# Reading a minibinder interface on methyltransferase G

The surface our binder covers combines a helical stretch bearing M184, H185, L188, E189 and E192 with loops around P156, R182 and S44. It belongs to ribosomal RNA small subunit methyltransferase G from Spirochaetota, and it mixes nonpolar patches with charges of both signs.

Target sequence: MNHEPLLARGLAALDFDISSGILDKLIQYLDEIERWNPLYGLVSAEGEDLVIKHVLDSLSPWRVLAELLASLDSSIARNGMATVIDIGTGAGFPGIPLAIAFPERPFVLIERLEKRVRFLESAITLLGLSNVEIRQGTAENEQEAFQCVVFRALRPFGDKKLFRSIWKKIQPGGALFAYKGRLMHARLELAELSEDAVLGNLAARAQIVSVWVPFLEEERCVVIARKA

The starting minibinder, 87 residues long: MSKEKKLDRVYYRYYVAMVNELGEEYAQGKGAEELDRFYNELKSGKLSDEQIEELLKRIDAVEEKGGSEEFEELHELVKKYVEEAER

Modelled complex:
Amino acid sequence: MNHEPLLARGLAALDFDISSGILDKLIQYLDEIERWNPLYGLVSAEGEDLVIKHVLDSLSPWRVLAELLASLDSSIARNGMATVIDIGTGAGFPGIPLAIAFPERPFVLIERLEKRVRFLESAITLLGLSNVEIRQGTAENEQEAFQCVVFRALRPFGDKKLFRSIWKKIQPGGALFAYKGRLMHARLELAELSEDAVLGNLAARAQIVSVWVPFLEEERCVVIARKA
Amino acid sequence: MSKEKKLDRVYYRYYVAMVNELGEEYAQGKGAEELDRFYNELKSGKLSDEQIEELLKRIDAVEEKGGSEEFEELHELVKKYVEEAER
């Protein structure tokens, strides 16, 4: 598939400088996904939907994320850069598009399934992404505290066992940045947490920010929560 | 629990069931219109208490068993009740 025309228009619409090499790396990434997908079933989307609903969707909140990361760098990373942890990264969404967009920032991508980890390792090598580390496992098994957790298409917040474990792993002052669809669904998911002993704190601190994905008519938002 | 909050929970549990069985991409795409229509009819007051209780019974079954067959039965029942209420 020739993804370049659509991807270039989408990146321009998101105010990326496409002469910076981001376009070439994202094309290589899409080609690698398509090459592996027949055997590995990495994504269900194909054609334009792969570009729009996965790559452009992952990049859509980059300004909101950049503002959050600047705050984390000054508050908890002390003269360094906060690490972004992508939990349940799958085929690398949102982690790989974000790592391409933020090439100086450290990313850790956590994925449980060995076949997906093999793909991710191949992809970061092909793309020359020295800022990305792949870890096979789950958030529960991680020993280090998290500074900035991102995830997309992971689970609804009502999966309380999962999200208690994630929220507990976020260090004080750290953040959760969750890709969600419709604002109404995000609001209802958070409302289910309000009386939980642990997750009530997440719900109380969460804000929902609408985001625009080029060429997509479906609603998208992000949920951002800073831990005290 | 207020009646409105109770109905929001019925909708939420159905939405979660759809995500678990059909995926978030479906729920945000093809399933979004189905979800809108269901939400609208839940809030309209046109579904009877008996219909709401039957939906809850089916949702309980999906949550306990986690099977695609249980969800398919729930999915079809929601479509039926929404269509009847829209008439």
């Amino acid at each position: 598939m020739n993804h370049e025309p659509l991807l270039a228009r989408g990146l321009a619409a998101l105010d990326f400088d496409i002469s910076s090499g981001i376009l070439d790396k994202l094309i290589q990434y899409l080609d690698e996904i398509e090459r592996w997908n027949p055997l590995y079933g990495l994504v269900s989307a194909e054609g334009e939907d792969l570009v729009i609903k996965h790559v452009l969707d992952s990049l859509s909140p980059w300004r909101v994320l950049a503002e959050l990361l600047a705050s984390l760098d000054s508050s908890i990373a002390r003269n360094g850069m906060a690490t972004v942890i992508d939990i349940g990264t799958g085929a690398g969404f949102p982690g790989i598009p974000l790592a391409i967009a933020f090439p100086e920032r450290p990313f850790v991508l956590i994925e449980r399934l060995e076949k997906r980890v093999r793909f991710l390792e191949s992809a970061i090598t092909l793309l020359g992404l020295s800022n990305v580390e792949i870890r096979q496992g789950t958030a529960e098994n991680e020993q280090e505290a998290f500074q900035c957790v991102v995830f997309r298409a992971l689970r609804p917040f009502g999966d309380k066992k999962l999200f208690r474990s994630i929220w507990k792993k976020i260090q004080p002052g750290g953040a959760l940045f969750a890709y969600k669809g419709r604002l109404m669904h995000a609001r209802l998911e958070l409302a289910e947490l309000s009386e939980d002993a642990v997750l009530g704190n997440l719900a109380a601190r969460a804000q929902i920010v609408s985001v625009w994905v080029p060429f997509l008519e479906e609603e998208r938002c992000v949920v951002i929560a800073r831990k005290a | 629990m207020s009646k409105e909050k109770k109905l929001d929970r019925v909708y939420y549990r159905y939405y979660v069931a759809m995500v678990n069985e059909l995926g978030e991409e479906y729920a945000q795409g093809k399933g979004a219109e189905e979800l809108d229509r269901f939400y609208n009819e839940l809030k309209s007051g046109k579904l009877s208490d008996e219909q709401i209780e039957e939906l809850l019974k089916r949702i309980d079954a999906v949550e306990e068993k986690g099977g695609s067959e249980e969800f398919e039965e729930l999915h079809e029942l929601v479509k039926k009740y929404v269509e009847e209420a829209e008439r």

Initially, the binder's first helix lays Y11, Y12 and Y15 along that helical stretch. Binder R9 and D36 form salt bridges with target E192 and R182, respectively.

All structures and binding changes here are computed predictions, with nothing measured. Mutations are always in the binder, and each candidate is compared with the parent sequence, the best design up to that point.

## 1. Positions 24, 25 and 39

What happens with E24→K and E25→D in helix 2, plus Y39→L in helix 3?

Result: Predicted binding weakens sharply, and the parent sequence stays. Binder E24 grazes target A153 and G181, E25 hydrogen-bonds to target S44, and Y39 rests on target M184. Reversing a charge and shortening side chains could disturb all of these, but the candidate has no reliable pose to inspect.

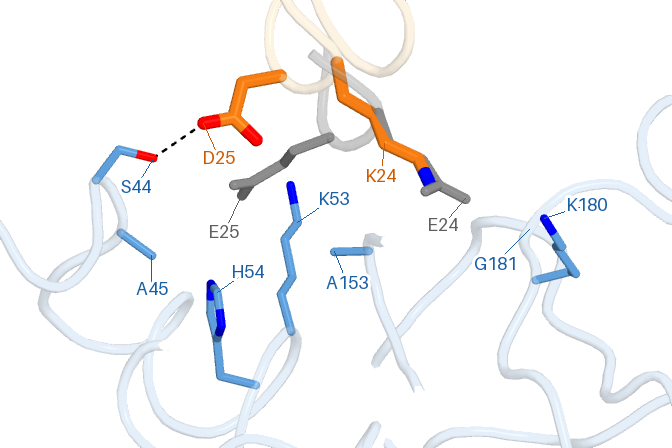
E25→D and E24→K near target S44, K53, A153 and K180, with old side chains gray, new ones orange and target residues blue. Here and below, any dashes link polar atoms that lie close in one sampled model; the text counts only contacts that most of the models share.

## 2. Positions 25 and 36

How does the binder fare with E25→S and, in helix 3, D36→W?

Result: The pair is predicted to weaken binding greatly and is dropped. No convincing complex emerges. Serine may be too short to reach target S44, and tryptophan cannot replace the aspartate's salt bridge to target R182.

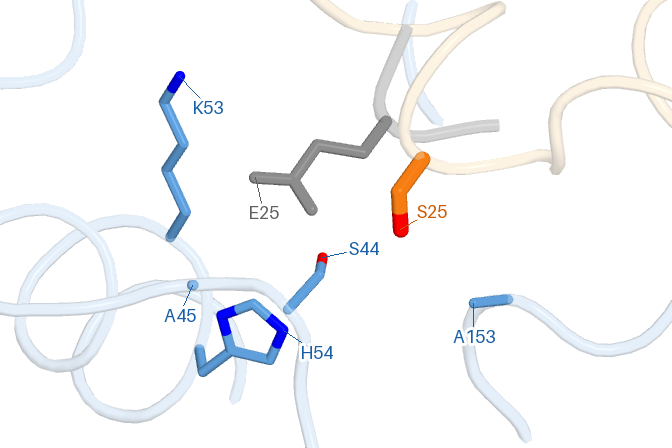
E25→S beside target S44, K53 and H54.

## 3. Positions 2 and 32

What follows from S2→T in a loop and A32→V in helix 3?

Result: Binding is predicted to strengthen, and this becomes the parent sequence. Alanine only brushes target R182, whereas valine packs against it. Arginine has a hydrocarbon stem that can accept a nonpolar neighbor. Position 2 makes no lasting target contact, so valine is the likelier contributor, though it is not tested alone.

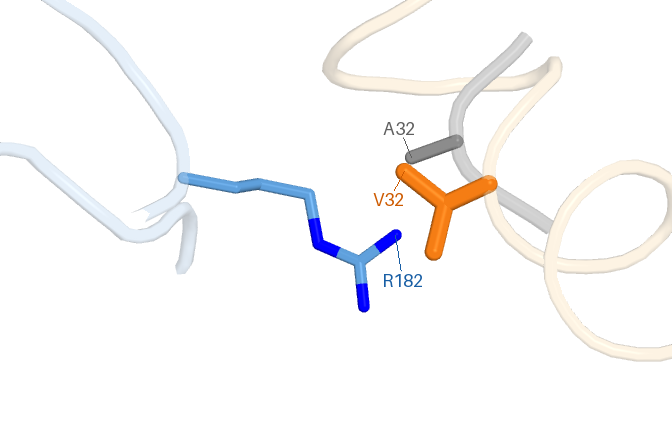
A32→V beside target R182.

## 4. Positions 12, 32 and 36

Suppose we combine Y12→K in helix 1 with V32→E and D36→E?

Result: A large loss of binding is predicted, so we keep the parent sequence. Binder Y12 lies across target L188, E189 and E192, while V32 and D36 hold target R182. The new charges look complementary, yet no dependable pose results. They may be poor compensation for lost ring and valine packing.

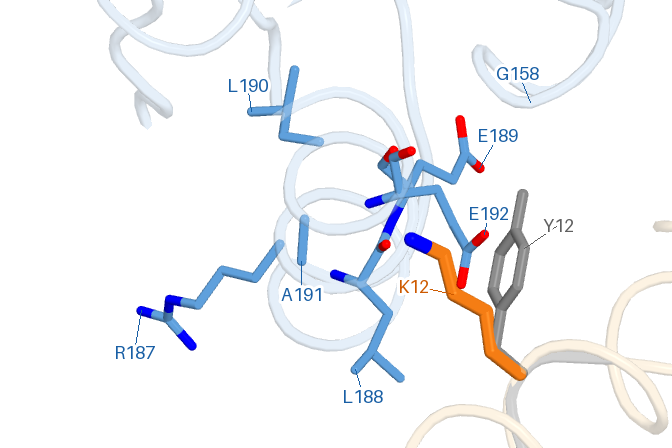
Y12→K near target L188, E189 and E192, with the candidate laid onto the earlier design's pose.

## 5. Positions 12 and 28

What do Y12→S and, in helix 2, Q28→D do?

Result: They are predicted to weaken binding severely and are discarded. The binder's placement becomes uncertain. Serine keeps a hydroxyl but gives up the ring covering target L188, and aspartate may fall short of the target R182 backbone, where glutamine hydrogen-bonds.

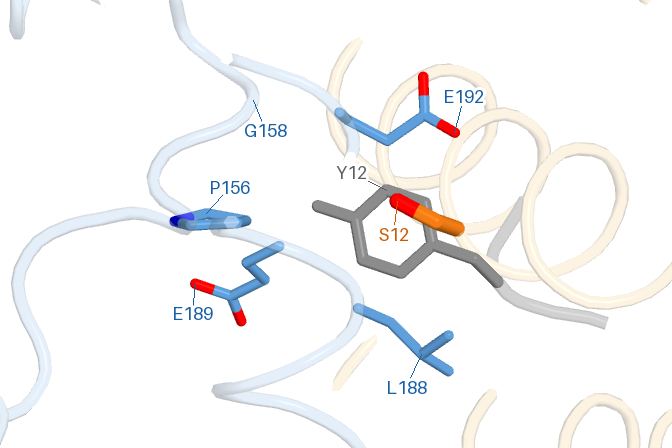
Y12→S near target L188, E189 and E192.

## 6. Positions 12 and 25

And Y12→R together with E25→A?

Result: Predicted binding falls steeply, leaving the parent sequence in place. Binder E25 now only skims target S44 and K53, whereas Y12 is well packed. Losing the ring is therefore a plausible cause, even with arginine facing target glutamates, but there is no trustworthy pose to confirm it.

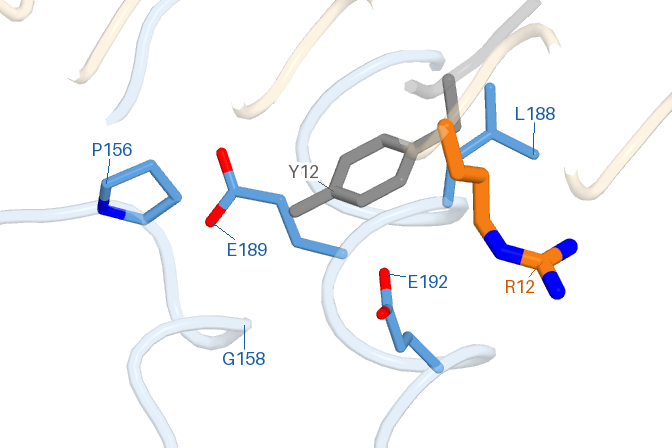
Y12→R near target L188, E189 and E192.

## 7. Positions 29, 32 and 58

What comes of G29→S in a loop, V32→D, and R58→K in helix 4?

Result: The set is predicted to weaken binding and is not kept. Binder D32 gains a salt bridge to target R182 but also approaches negatively charged target E218. Position 29 stays marginal, and 58 has no stable contact.

Elsewhere, binder Y15 and E24 gain hydrogen bonds, but E24 nears the like charge of target E189, D8 leaves target L188, and Q28 loses its backbone bond. The new salt bridge apparently cannot offset these costs.

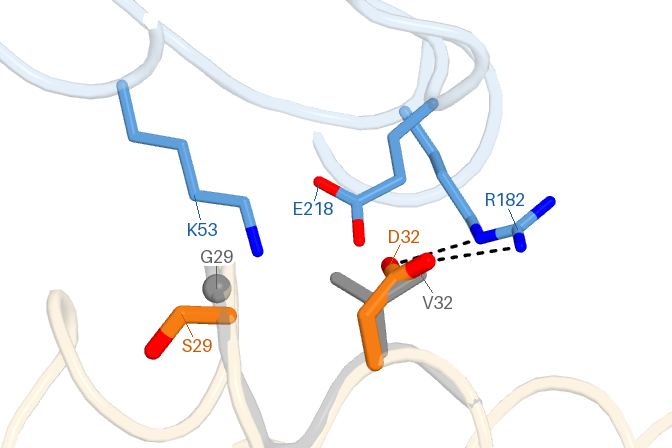
V32→D and G29→S near target K53, R182 and E218, with the old binder laid onto the new pose.

## 8. Positions 28, 41 and 62

How do Q28→E, E41→A in helix 3 and V62→A in helix 4 compare?

Result: Together they are predicted to strengthen binding, and all carry forward. Binder E28 keeps the hydrogen bond to the target R182 backbone, adds one to target H185, and packs against target G181 and H185. Glutamate has glutamine's reach and is a stronger hydrogen-bond acceptor, which may suit this site. Neither alanine contacts the target consistently.

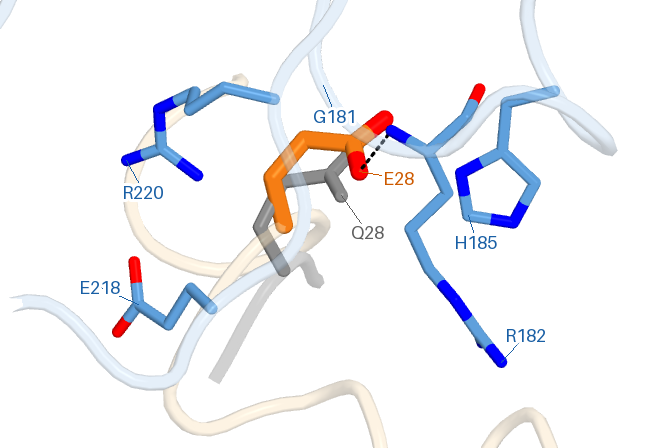
Q28→E among target G181, R182, H185 and R220.

## 9. Positions 6, 47 and 58

What about K6→E in helix 1, L47→I in a loop, and R58→K?

Result: Stronger binding is predicted, giving a new parent sequence. None of these positions holds a target contact before or after. Binder Y15 regains a hydrogen bond to target E189, but the contacts do not explain how the mutations help.

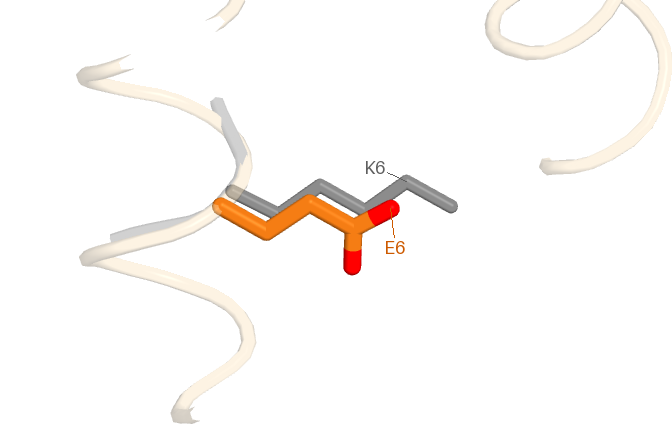
K6→E, with no target residue close enough to draw.

## 10. Positions 9, 12 and 29

Where do R9→F and Y12→H in helix 1, with G29→S, take us?

Result: Binding is predicted to weaken greatly, and the candidate is set aside. Phenylalanine abandons the salt bridge and packing that binder R9 makes with target E192. Histidine hydrogen-bonds to that glutamate and still packs against target L188 and E189, but covers less than tyrosine.

Position 29 still just grazes target E218. Binder E24 gains a salt bridge to target K180 but nears target E189, which loses its bond to binder Y15. The weakened hold around target E192 probably matters.

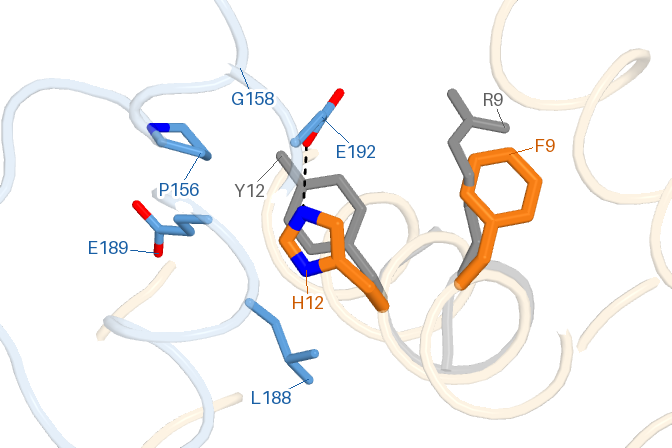
Y12→H and R9→F near target L188, E189 and E192.

## 11. Positions 24, 25 and 27

What if helix 2 takes E24→Q, E25→R and A27→I?

Result: The prediction is much weaker binding, so the parent sequence stands. All the original residues touch the target only lightly. Arginine might repel target K53, and isoleucine might crowd target H185, but without a credible pose these remain guesses.

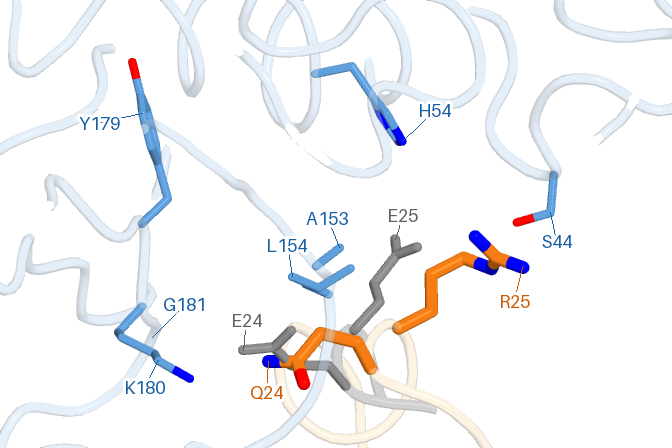
E25→R and E24→Q near target S44, H54, A153 and K180.

## 12. Positions 24 and 55

What is the effect of E24→Y with L55→A in helix 4?

Result: The pair is predicted to strengthen binding and joins the parent sequence. Where glutamate only skims the surface, tyrosine packs against target A153, R155 and P156. It also hydrogen-bonds to target K180, E189 and the R155 backbone.

A broad ring with a polar tip seems well suited to this mixed site, although binder Y15 loses its bond to target E189. Position 55 has no persistent contact, making tyrosine the probable source of the gain.

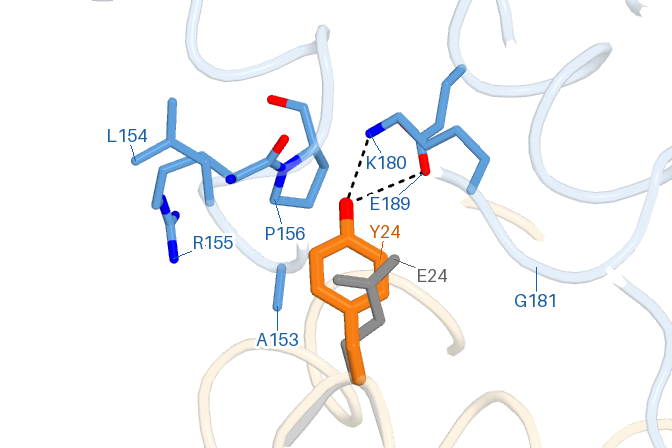
E24→Y among target A153, R155, P156, K180 and E189.

## 13. Positions 20 and 28

How does N20→G in helix 1 play out alongside E28→Q?

Result: Predicted binding weakens, and neither is retained. Glycine gives up binder N20's hydrogen bond to target R155 and may loosen the helix. Glutamine packs against target G181 and R220 but lacks glutamate's bonds to target H185 and the R182 backbone. Either loss could contribute.

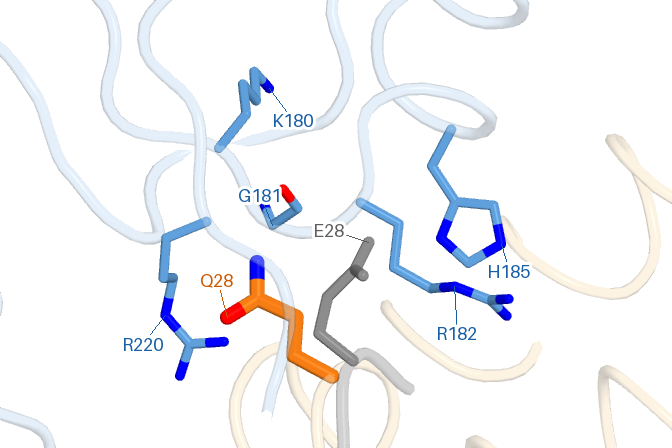
E28→Q near target G181, R182, H185 and R220.

## 14. Positions 28 and 39

What should we expect from E28→D and Y39→T?

Result: They are predicted to weaken binding substantially, and the parent sequence remains. Aspartate keeps the charge but loses the hydrogen bonds, barely reaching target G181 and H185. Threonine loses tyrosine's packing on target M184. Reach appears important, though we cannot divide the cost between the positions.

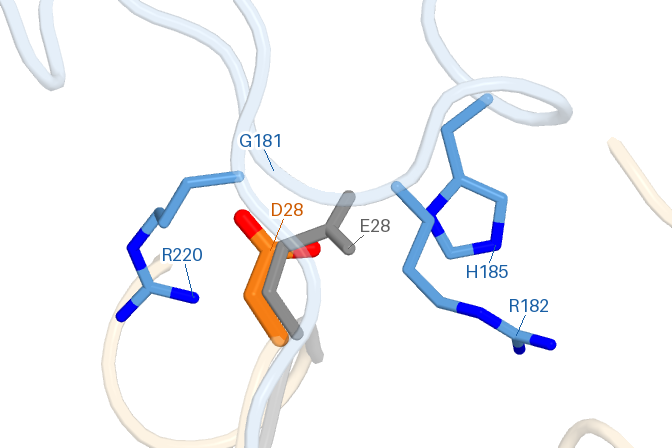
E28→D near target G181, R182, H185 and R220.

## 15. Positions 19, 28 and 32

What happens when V19→F in helix 1 accompanies E28→S and V32→W?

Result: Far weaker binding is predicted, and the candidate is passed over. Phenylalanine extends valine's packing on target P156 to R155, and tryptophan still lies against target R182. Serine trades glutamate's contacts for a backbone hydrogen bond with target R220.

Binder Y15 regains its hold on target E189, but Y24 loses its contacts with target R155 and P156. The new phenylalanine may be competing with Y24 for that loop.

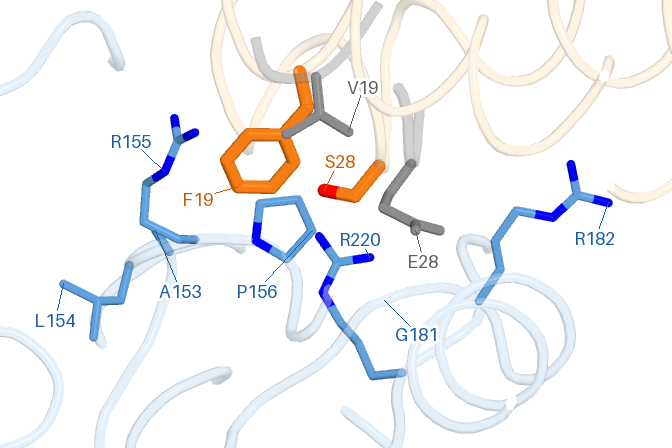
E28→S and V19→F near target R155, P156, R182 and R220.

## What this target wants

The best design overall is candidate 12, which accumulates the mutations of candidates 3, 8, 9 and 12. It is predicted to bind far more strongly than the start, with a confidently modelled interface.

Final sequence: MTKEKELDRVYYRYYVAMVNELGYEYAEGKGVEELDRFYNALKSGKISDEQIEEALKKIDAAEEKGGSEEFEELHELVKKYVEEAER

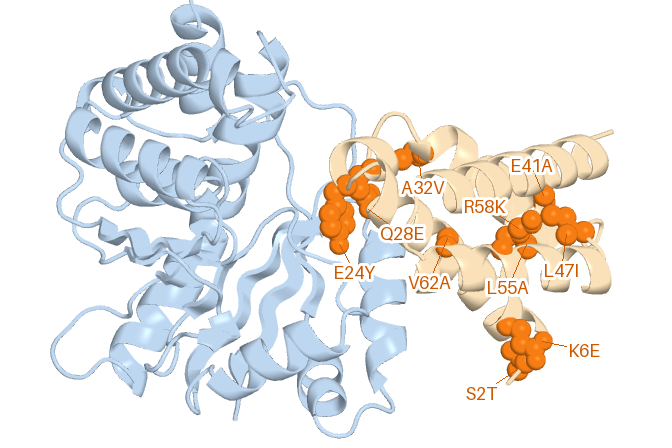
The final complex, with the target pale blue, the binder pale orange and side chains that differ from the start as orange spheres.

The predictions favor binder tyrosines at 11, 12, 15 and 39 along the target helix from M184 to E192, flanked by D8 on target L188 and R9 pairing with target E192. At the target's R155–P156 loop, they favor binder Y24 for packing and hydrogen bonding, supported by compact V16 and V19 and polar N20. Around target R182 and H185, they favor a full-length glutamate at binder 28, valine at 32 and aspartate at 36.

They argue against replacing binder Y12, shortening 28, putting charge or great bulk at 32, and crowding Y24. Every candidate that changes binder E25 also fares poorly, despite that residue's closeness to the like charge of target D49. Since mutations always come in groups, these preferences are inferences, but matching charges seem to help little when packing and reach are sacrificed.